User: The target is a chitinase from Mesangiospermae, possibly just one domain of it.

Target sequence: MTGQWTPNGNDLVASDATVSFKTAFWFWMTPQSPKPSCHAVITGQWTPSADDQAAGRVPGYGEITNIINGGVECGHGADDKVADRIGFYKRYCDMLGVSYGDNLDCYNQRPYPPS

Starting antibody Fv, with heavy (HC) and light (LC) chains each numbered sequentially: VH: DVQLQESGPSLVKPSQTLSLTCSVTGDSITSGDWSWIRKFPGNRLEYMGYVSSSGKTYYNPSLKSRISITRDTSKNQYYLDLNSVTTEDTATYYCANTPNFYWGQGTLVTVSA VL: DIVLTQSPATLSVTPGNSVSLSCRASQSVVELLHWYQQKSHESPRLLIKYADELDSGIPSRFRGRGRGTRFRLSINSVETEDFGMYFCQQRFDDLVTFGGGTKLEIK

Folding the sequences together gives this model.
Amino acid sequence: MTGQWTPNGNDLVASDATVSFKTAFWFWMTPQSPKPSCHAVITGQWTPSADDQAAGRVPGYGEITNIINGGVECGHGADDKVADRIGFYKRYCDMLGVSYGDNLDCYNQRPYPPS
Amino acid sequence: DVQLQESGPSLVKPSQTLSLTCSVTGDSITSGDWSWIRKFPGNRLEYMGYVSSSGKTYYNPSLKSRISITRDTSKNQYYLDLNSVTTEDTATYYCANTPNFYWGQGTLVTVSA
Amino acid sequence: DIVLTQSPATLSVTPGNSVSLSCRASQSVVELLHWYQQKSHESPRLLIKYADELDSGIPSRFRGRGRGTRFRLSINSVETEDFGMYFCQQRFDDLVTFGGGTKLEIK
């Protein structure tokens, strides 16, 4: 968890664990147009726009990967980082006793443009 | 504490439909995904498919024209139907939860004229 | 389909010796690789989940390791109750697959 992910694309030096956690939680809960929040996607509260549909973005864990790091990981077919995310996701779903849902990869989803 | 029990006929004639029942206790079948798996003579295991918590099914492509997995949530049971069986369908059939940490005892089904 | 290739097909061992069983996946299954033991006339018994996590009640002489495409199951100091079939299973893909098995038998 050492700086692979920052909520706003800014290079934040996360020298304080509390600041780092609050920043990650804020990112998860906060939509940043045109991206929905990760929370809305995973809870089934997000409806893809026409642009999303044209991009192949659909509800499921794959869209969460696209929100977090799609520019690197999505839209170019099979990807090892995406597979790693899916592996962790399935393991934690098993621990919680919940279904994985559909659309777990973003292999064919177009990334969001850089901000 | 989840228990699964297979039931159904042990002998089926070729060209008939093999029908099995899995009775589940200790958990609701609406809270997870539920599988059928078979073991052939010679110890080869084949995953046949599952029914999800929402009732959606997935079938092994090698079986997809012949297989149906259904459920009855009021009885907490799910079912396997395998159509047009041949002697190559002779196997021990297991029901199991997803991620297959709990298995039934298995039931041997012989397909013979 | 993700093909799991187990080797060797048969492994003969004298009780007290240690063995290692191999499972190779045709593409990455990350850590979603499980190991089962099946003795004659019994249901499969889960030994190792997620490549390296020992299931509850399984003796510590069993150990799993691996990630991606190459996995091993080790049994340190084989006991007589360990003889039987061993299967790996991947659950990464929607189509769950098993290896062909390794028969562990007394030498």

Reply: Structures and binding effects alike are computed, not measured, with outcomes taken from how a structure predictor scores the interface.

User: What happens with LC L32→M + LC D93→S?

Reply: The mutant is about level with the starting design by the score, so the start remains the incumbent. In CDR-L1, methionine rests against target G87 and K90 as leucine does, while CDR-L3 position 93 only grazes target K90 with either residue. LC E31 loses its salt bridge to target R91, with no evident net cost.

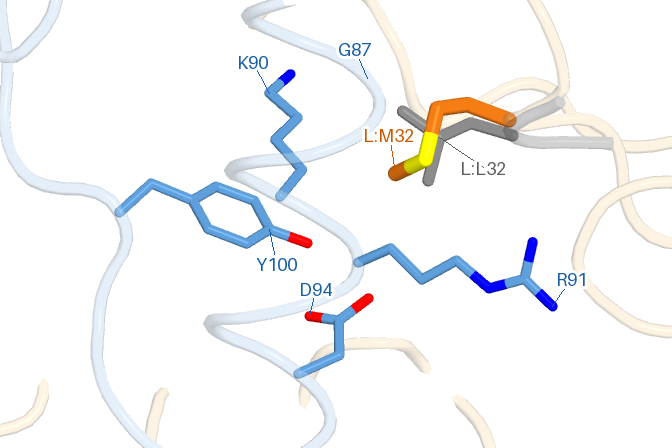
LC L32→M near target G87, K90 and R91, with the old side chain gray, the new one orange and target residues blue. The close-ups each come from a single predicted structure, whose polar contacts are dashed; the discussion ignores those that don't recur across predictions.

User: And HC K56→S + LC L32→N?

Reply: This pair is far inferior by the score. The model finds no reliable placement for the antibody. Serine cannot supply the CDR-H2 lysine's salt bridge to target D102, and asparagine puts a polar amide where leucine covered target G87 and K90. Either could be responsible.

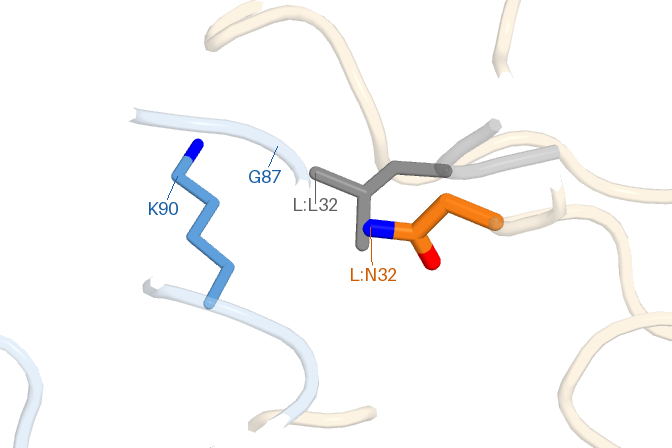
LC L32→N with target G87 and K90.

User: How does HC S53→D + LC R91→E fare?

Reply: By the score it is far inferior, and its binding pose is uncertain. In the incumbent, HC S53 in CDR-H2 brushes target S99, and LC R91 in CDR-L3 has a backbone hydrogen bond with target K90. Both changes add negative charge toward a surface bearing target D94 and D102, so repulsion is plausible, though their effects cannot be separated.

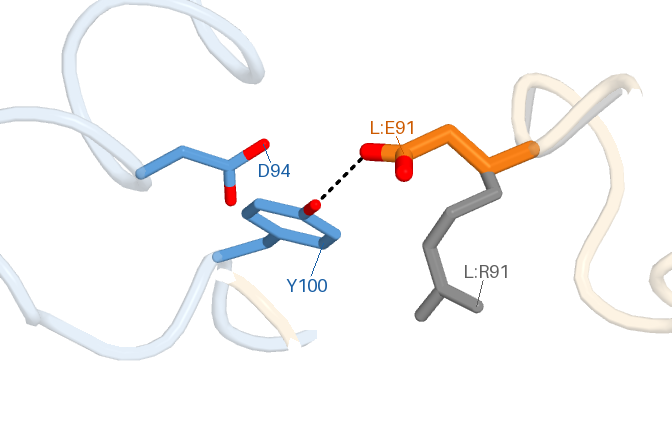
LC R91→E with target D94 and Y100.

User: What about LC V30→A?

Reply: It is superior by the score and becomes the incumbent. Valine in CDR-L1 presses against target A83 and D84, whereas alanine only skims those two and G87. The neighboring LC E31 now packs against target G87 and R91. The smaller side chain probably lets the loop settle closer to the target helix.

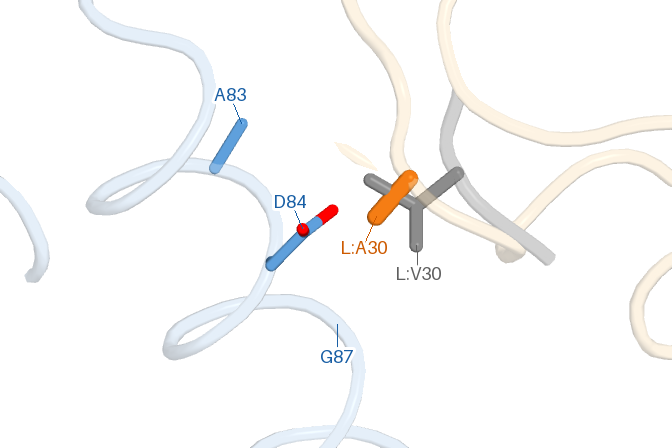
LC V30→A beside target A83, D84 and G87.

User: What does LC F92→L do?

Reply: The score rates this mutant superior, and it takes over as incumbent. Leucine in CDR-L3 keeps phenylalanine's contacts with target A83 and I86 and the backbone hydrogen bond with target K90. Meanwhile LC Q27 comes to rest on target A78, and LC S28 on target D80. A less bulky hydrophobe seems to serve the same patch while letting CDR-L1 approach.

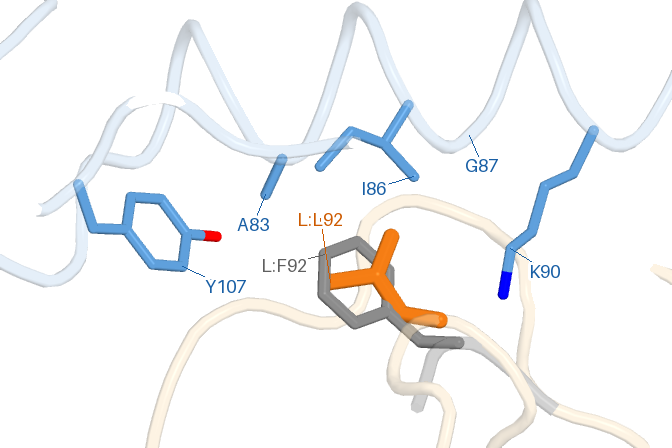
LC F92→L among target A83, I86, G87 and K90.

User: How about LC A30→F?

Reply: That is far inferior to the incumbent by the score. The ring reaches target D84, G87 and F88, but LC Q27, S28 and E31 lose their contacts with target A78, D80 and G87, respectively. It likely props the loop away from the helix, costing more than it adds.

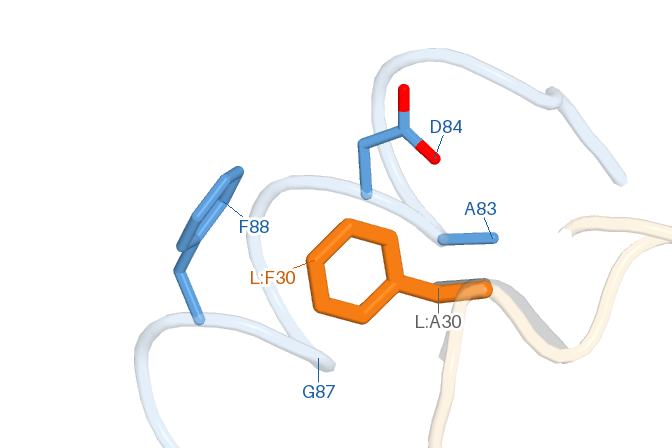
LC A30→F with target A83, D84, G87 and F88.

User: And LC A30→M?

Reply: Methionine is also far inferior by the score. It lies against target D84 and F88, the antibody shifts, and the same CDR-L1 contacts vanish. New hydrogen bonds from HC S53 to target S99 and HC S54 to target D102 do not compensate. Even a flexible side chain appears too large here when it is this long.

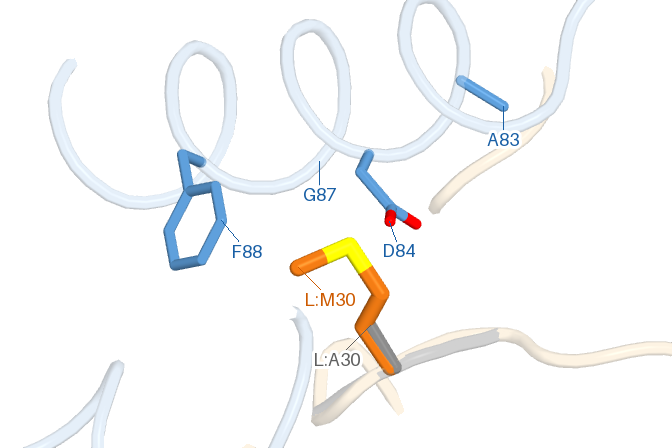
LC A30→M near target D84 and F88, with the old binder laid onto the new pose.

User: What comes of LC E53→L + LC L92→F?

Reply: The result is inferior by the score. In CDR-L2, leucine replaces a salt bridge to target R91 with a glancing contact. Phenylalanine at LC 92 keeps the local interactions, but LC Q27 and S28 lose hold of target A78 and D80. That reverses the earlier gain and casts suspicion on the ring, although this pair alone cannot assign blame.

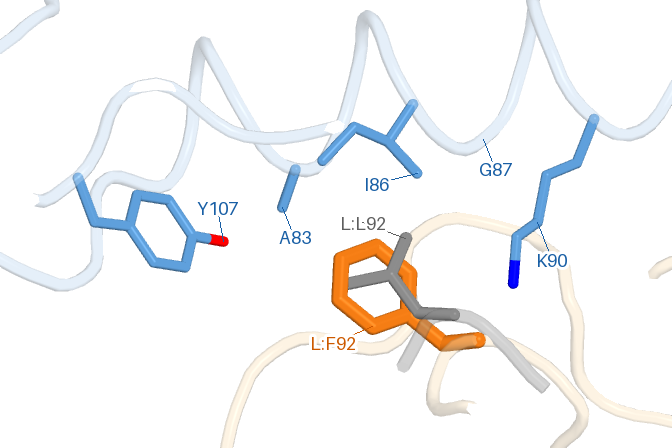
LC L92→F among target A83, I86, G87 and K90.

User: What is the effect of LC Y50→P?

Reply: The score judges it inferior. The CDR-L2 tyrosine packs against target R91 and hydrogen-bonds to target D94, and proline keeps only the packing. LC E31 also leaves target G87. LC R91 gains a salt bridge to target D94 and a hydrogen bond to target Y100, but these apparently cannot make up for the tyrosine.

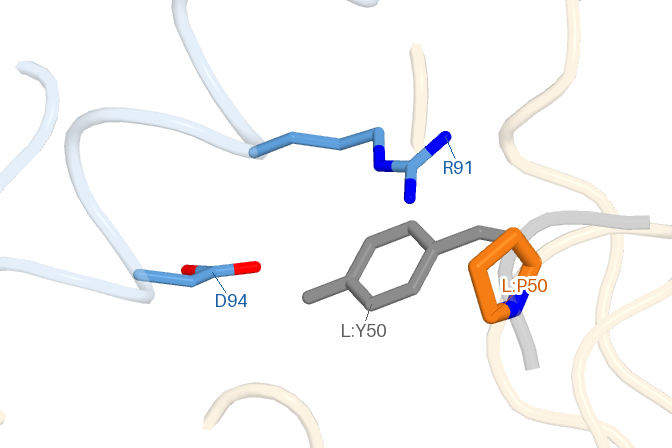
LC Y50→P with target R91 and D94.

User: And LC Y50→K + LC L92→H?

Reply: Together they are far inferior by the score. No dependable pose emerges, so only the old contacts offer clues. Lysine removes the ring lying against target R91, and histidine brings a polar ring to the nonpolar patch at target A83 and I86. Either might disrupt the fit.

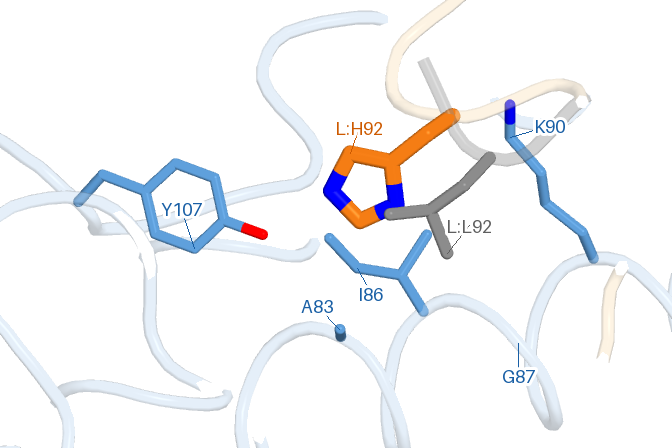
LC L92→H near target A83, I86 and K90, with the mutant laid onto the incumbent's pose.

User: What about LC Y50→K alone?

Reply: It too is far inferior by the score, again without a trustworthy pose. Lysine is therefore enough to cause such a drop, and histidine's effect at LC 92 stays unknown. Although lysine could in principle pair with target D94, it would bring positive charge next to target R91, which may explain why it fares worse than proline.

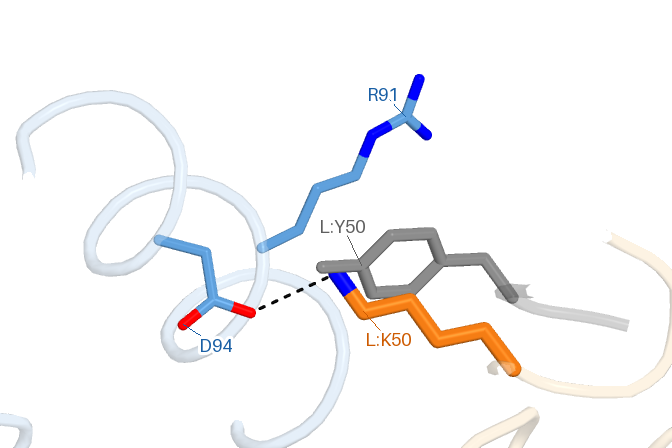
LC Y50→K with target R91 and D94.

User: How does LC L32→Y compare?

Reply: By the score, this mutant is far inferior. Tyrosine retains the contact with target K90 and adds hydrogen bonds to target D94 and Y100, but gives up leucine's packing on target G87. Glycine leaves the helix backbone exposed, and an aliphatic side chain may fit that spot better, though the contacts do not fully explain so large a drop.

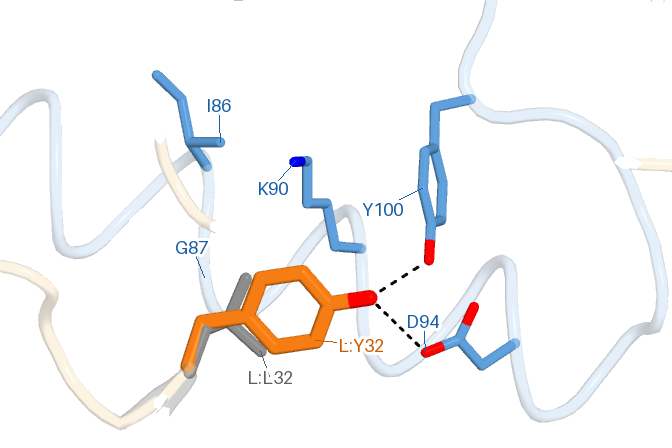
LC L32→Y with target G87, K90, D94 and Y100.

User: What happens with HC D33→Y + LC D94→N?

Reply: This pair is superior by the score, and both changes enter the incumbent. The CDR-H1 aspartate has no consistent contact, whereas tyrosine packs against target S99 and Y100 and hydrogen-bonds to the latter's backbone. CDR-L3 position 94 makes no lasting contact either way. The tyrosine's hold on the target loop is the likelier cause, but neither change is isolated, and removing negative charge may also help.

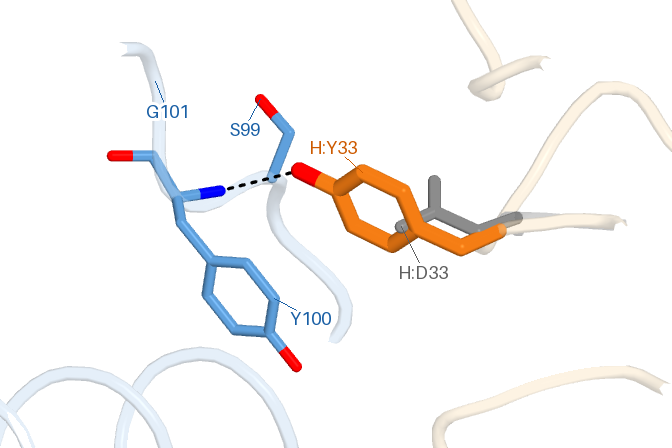
HC D33→Y beside target S99, Y100 and G101.

User: And LC Q27→L + LC Y50→H?

Reply: The mutant comes out inferior by the score. Leucine in CDR-L1 touches target A78 as glutamine does. Histidine still lies against target R91 but lacks the hydrogen bond to target D94, and LC E31 loses target G87. The same losses accompany proline at LC 50, suggesting that tyrosine's reach and hydroxyl matter, although a cost from LC Q27→L is not excluded.

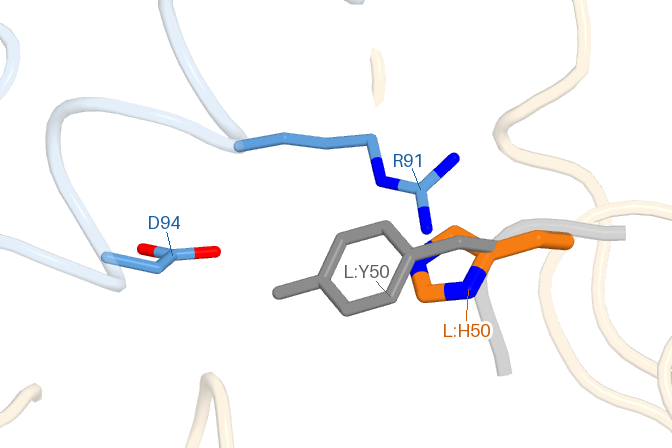
LC Y50→H with target R91 and D94.

User: What does HC S31→L do?

Reply: The score is essentially unchanged, and the incumbent stays. This CDR-H1 serine only just reaches target G97, and leucine finds no stable partner. The position seems too peripheral for the added hydrophobic surface to count.

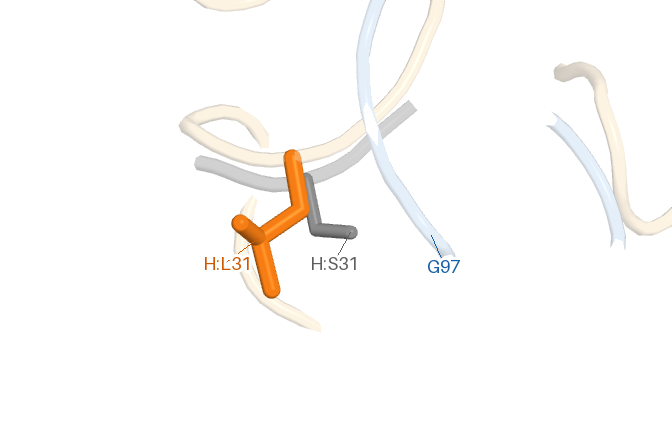
HC S31→L near target G97.

User: How about LC A30→N?

Reply: Asparagine is inferior by the score. It hydrogen-bonds to target D84 and packs against target D84 and G87, while HC Y33 gains a hydrogen bond to target S99. However, LC E31 no longer packs on target G87 or R91. As with valine, phenylalanine and methionine, a residue larger than alanine seems to keep its neighbor from seating fully.

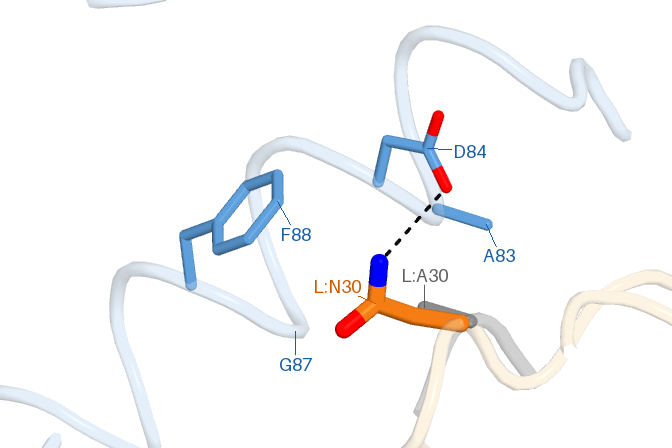
LC A30→N with target A83, D84, G87 and F88.

User: And LC E53→L by itself?

Reply: It roughly ties by the score, leaving the incumbent in place. The salt bridge to target R91 gives way to a faint contact, so it appears dispensable, perhaps because LC E31 also pairs with that arginine. This points to LC L92→F as the liability in the earlier pair, though the incumbent has changed since then.

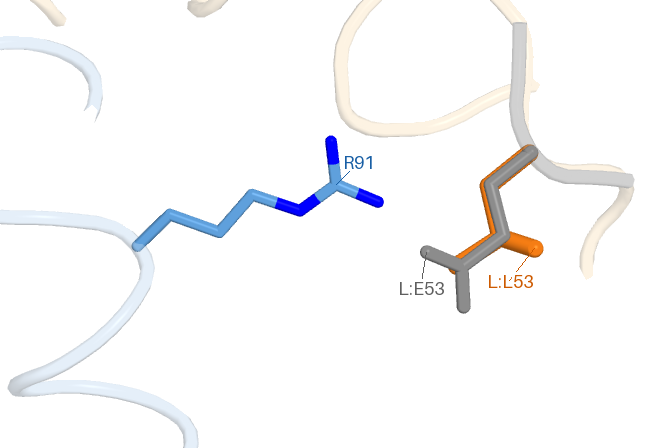
LC E53→L with target R91.

User: Which design is best overall?

Reply: The incumbent carrying HC D33→Y + LC V30→A + LC F92→L + LC D94→N is far superior to the start by the score, and its interface is predicted with confidence.

Its sequence: VH: DVQLQESGPSLVKPSQTLSLTCSVTGDSITSGYWSWIRKFPGNRLEYMGYVSSSGKTYYNPSLKSRISITRDTSKNQYYLDLNSVTTEDTATYYCANTPNFYWGQGTLVTVSA VL: DIVLTQSPATLSVTPGNSVSLSCRASQSVAELLHWYQQKSHESPRLLIKYADELDSGIPSRFRGRGRGTRFRLSINSVETEDFGMYFCQQRLDNLVTFGGGTKLEIK

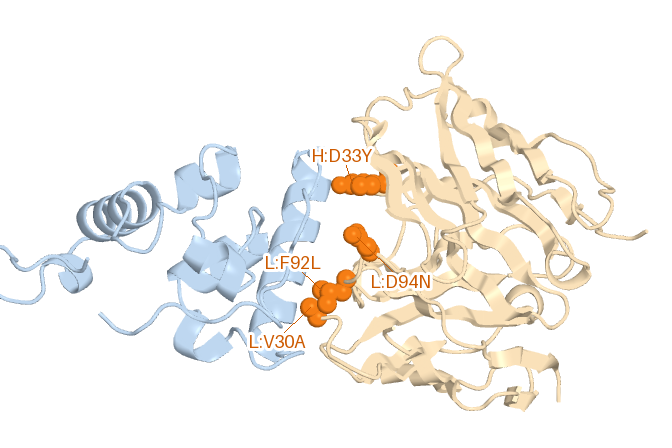
The whole final complex, with the target pale blue, the binder pale orange and side chains that differ from the start as orange spheres.

User: What does this target want from a binder?

Reply: The predictions favor a close fit along the target helix from A83 to D94. That means a small alanine at LC 30, leucine at LC 92 against target A83 and I86, and leucine or possibly methionine at LC 32 over target G87 and K90. LC Q27, S28 and E31 can then rest on the target too. Tyrosine is preferred at LC 50, spanning target R91 and D94, and the best design has another at HC 33, against target S99 and Y100.

Complementary charges complete the modelled interface: HC K56 with target D102, framework LC R67 with target D84, LC R91 with target D94, and LC E31 and E53 with target R91. Their individual worth is mostly untested, and LC E53 looks optional.

The predictions disfavor larger residues at LC 30, aromatic rings at LC 32 or 92, and replacing LC Y50, especially with lysine. HC K56→S + LC L32→N and HC S53→D + LC R91→E are also disfavored, as pairs. Here, extra contacts from one side chain tend not to pay when the CDR-L1 loop loses its fit against the helix.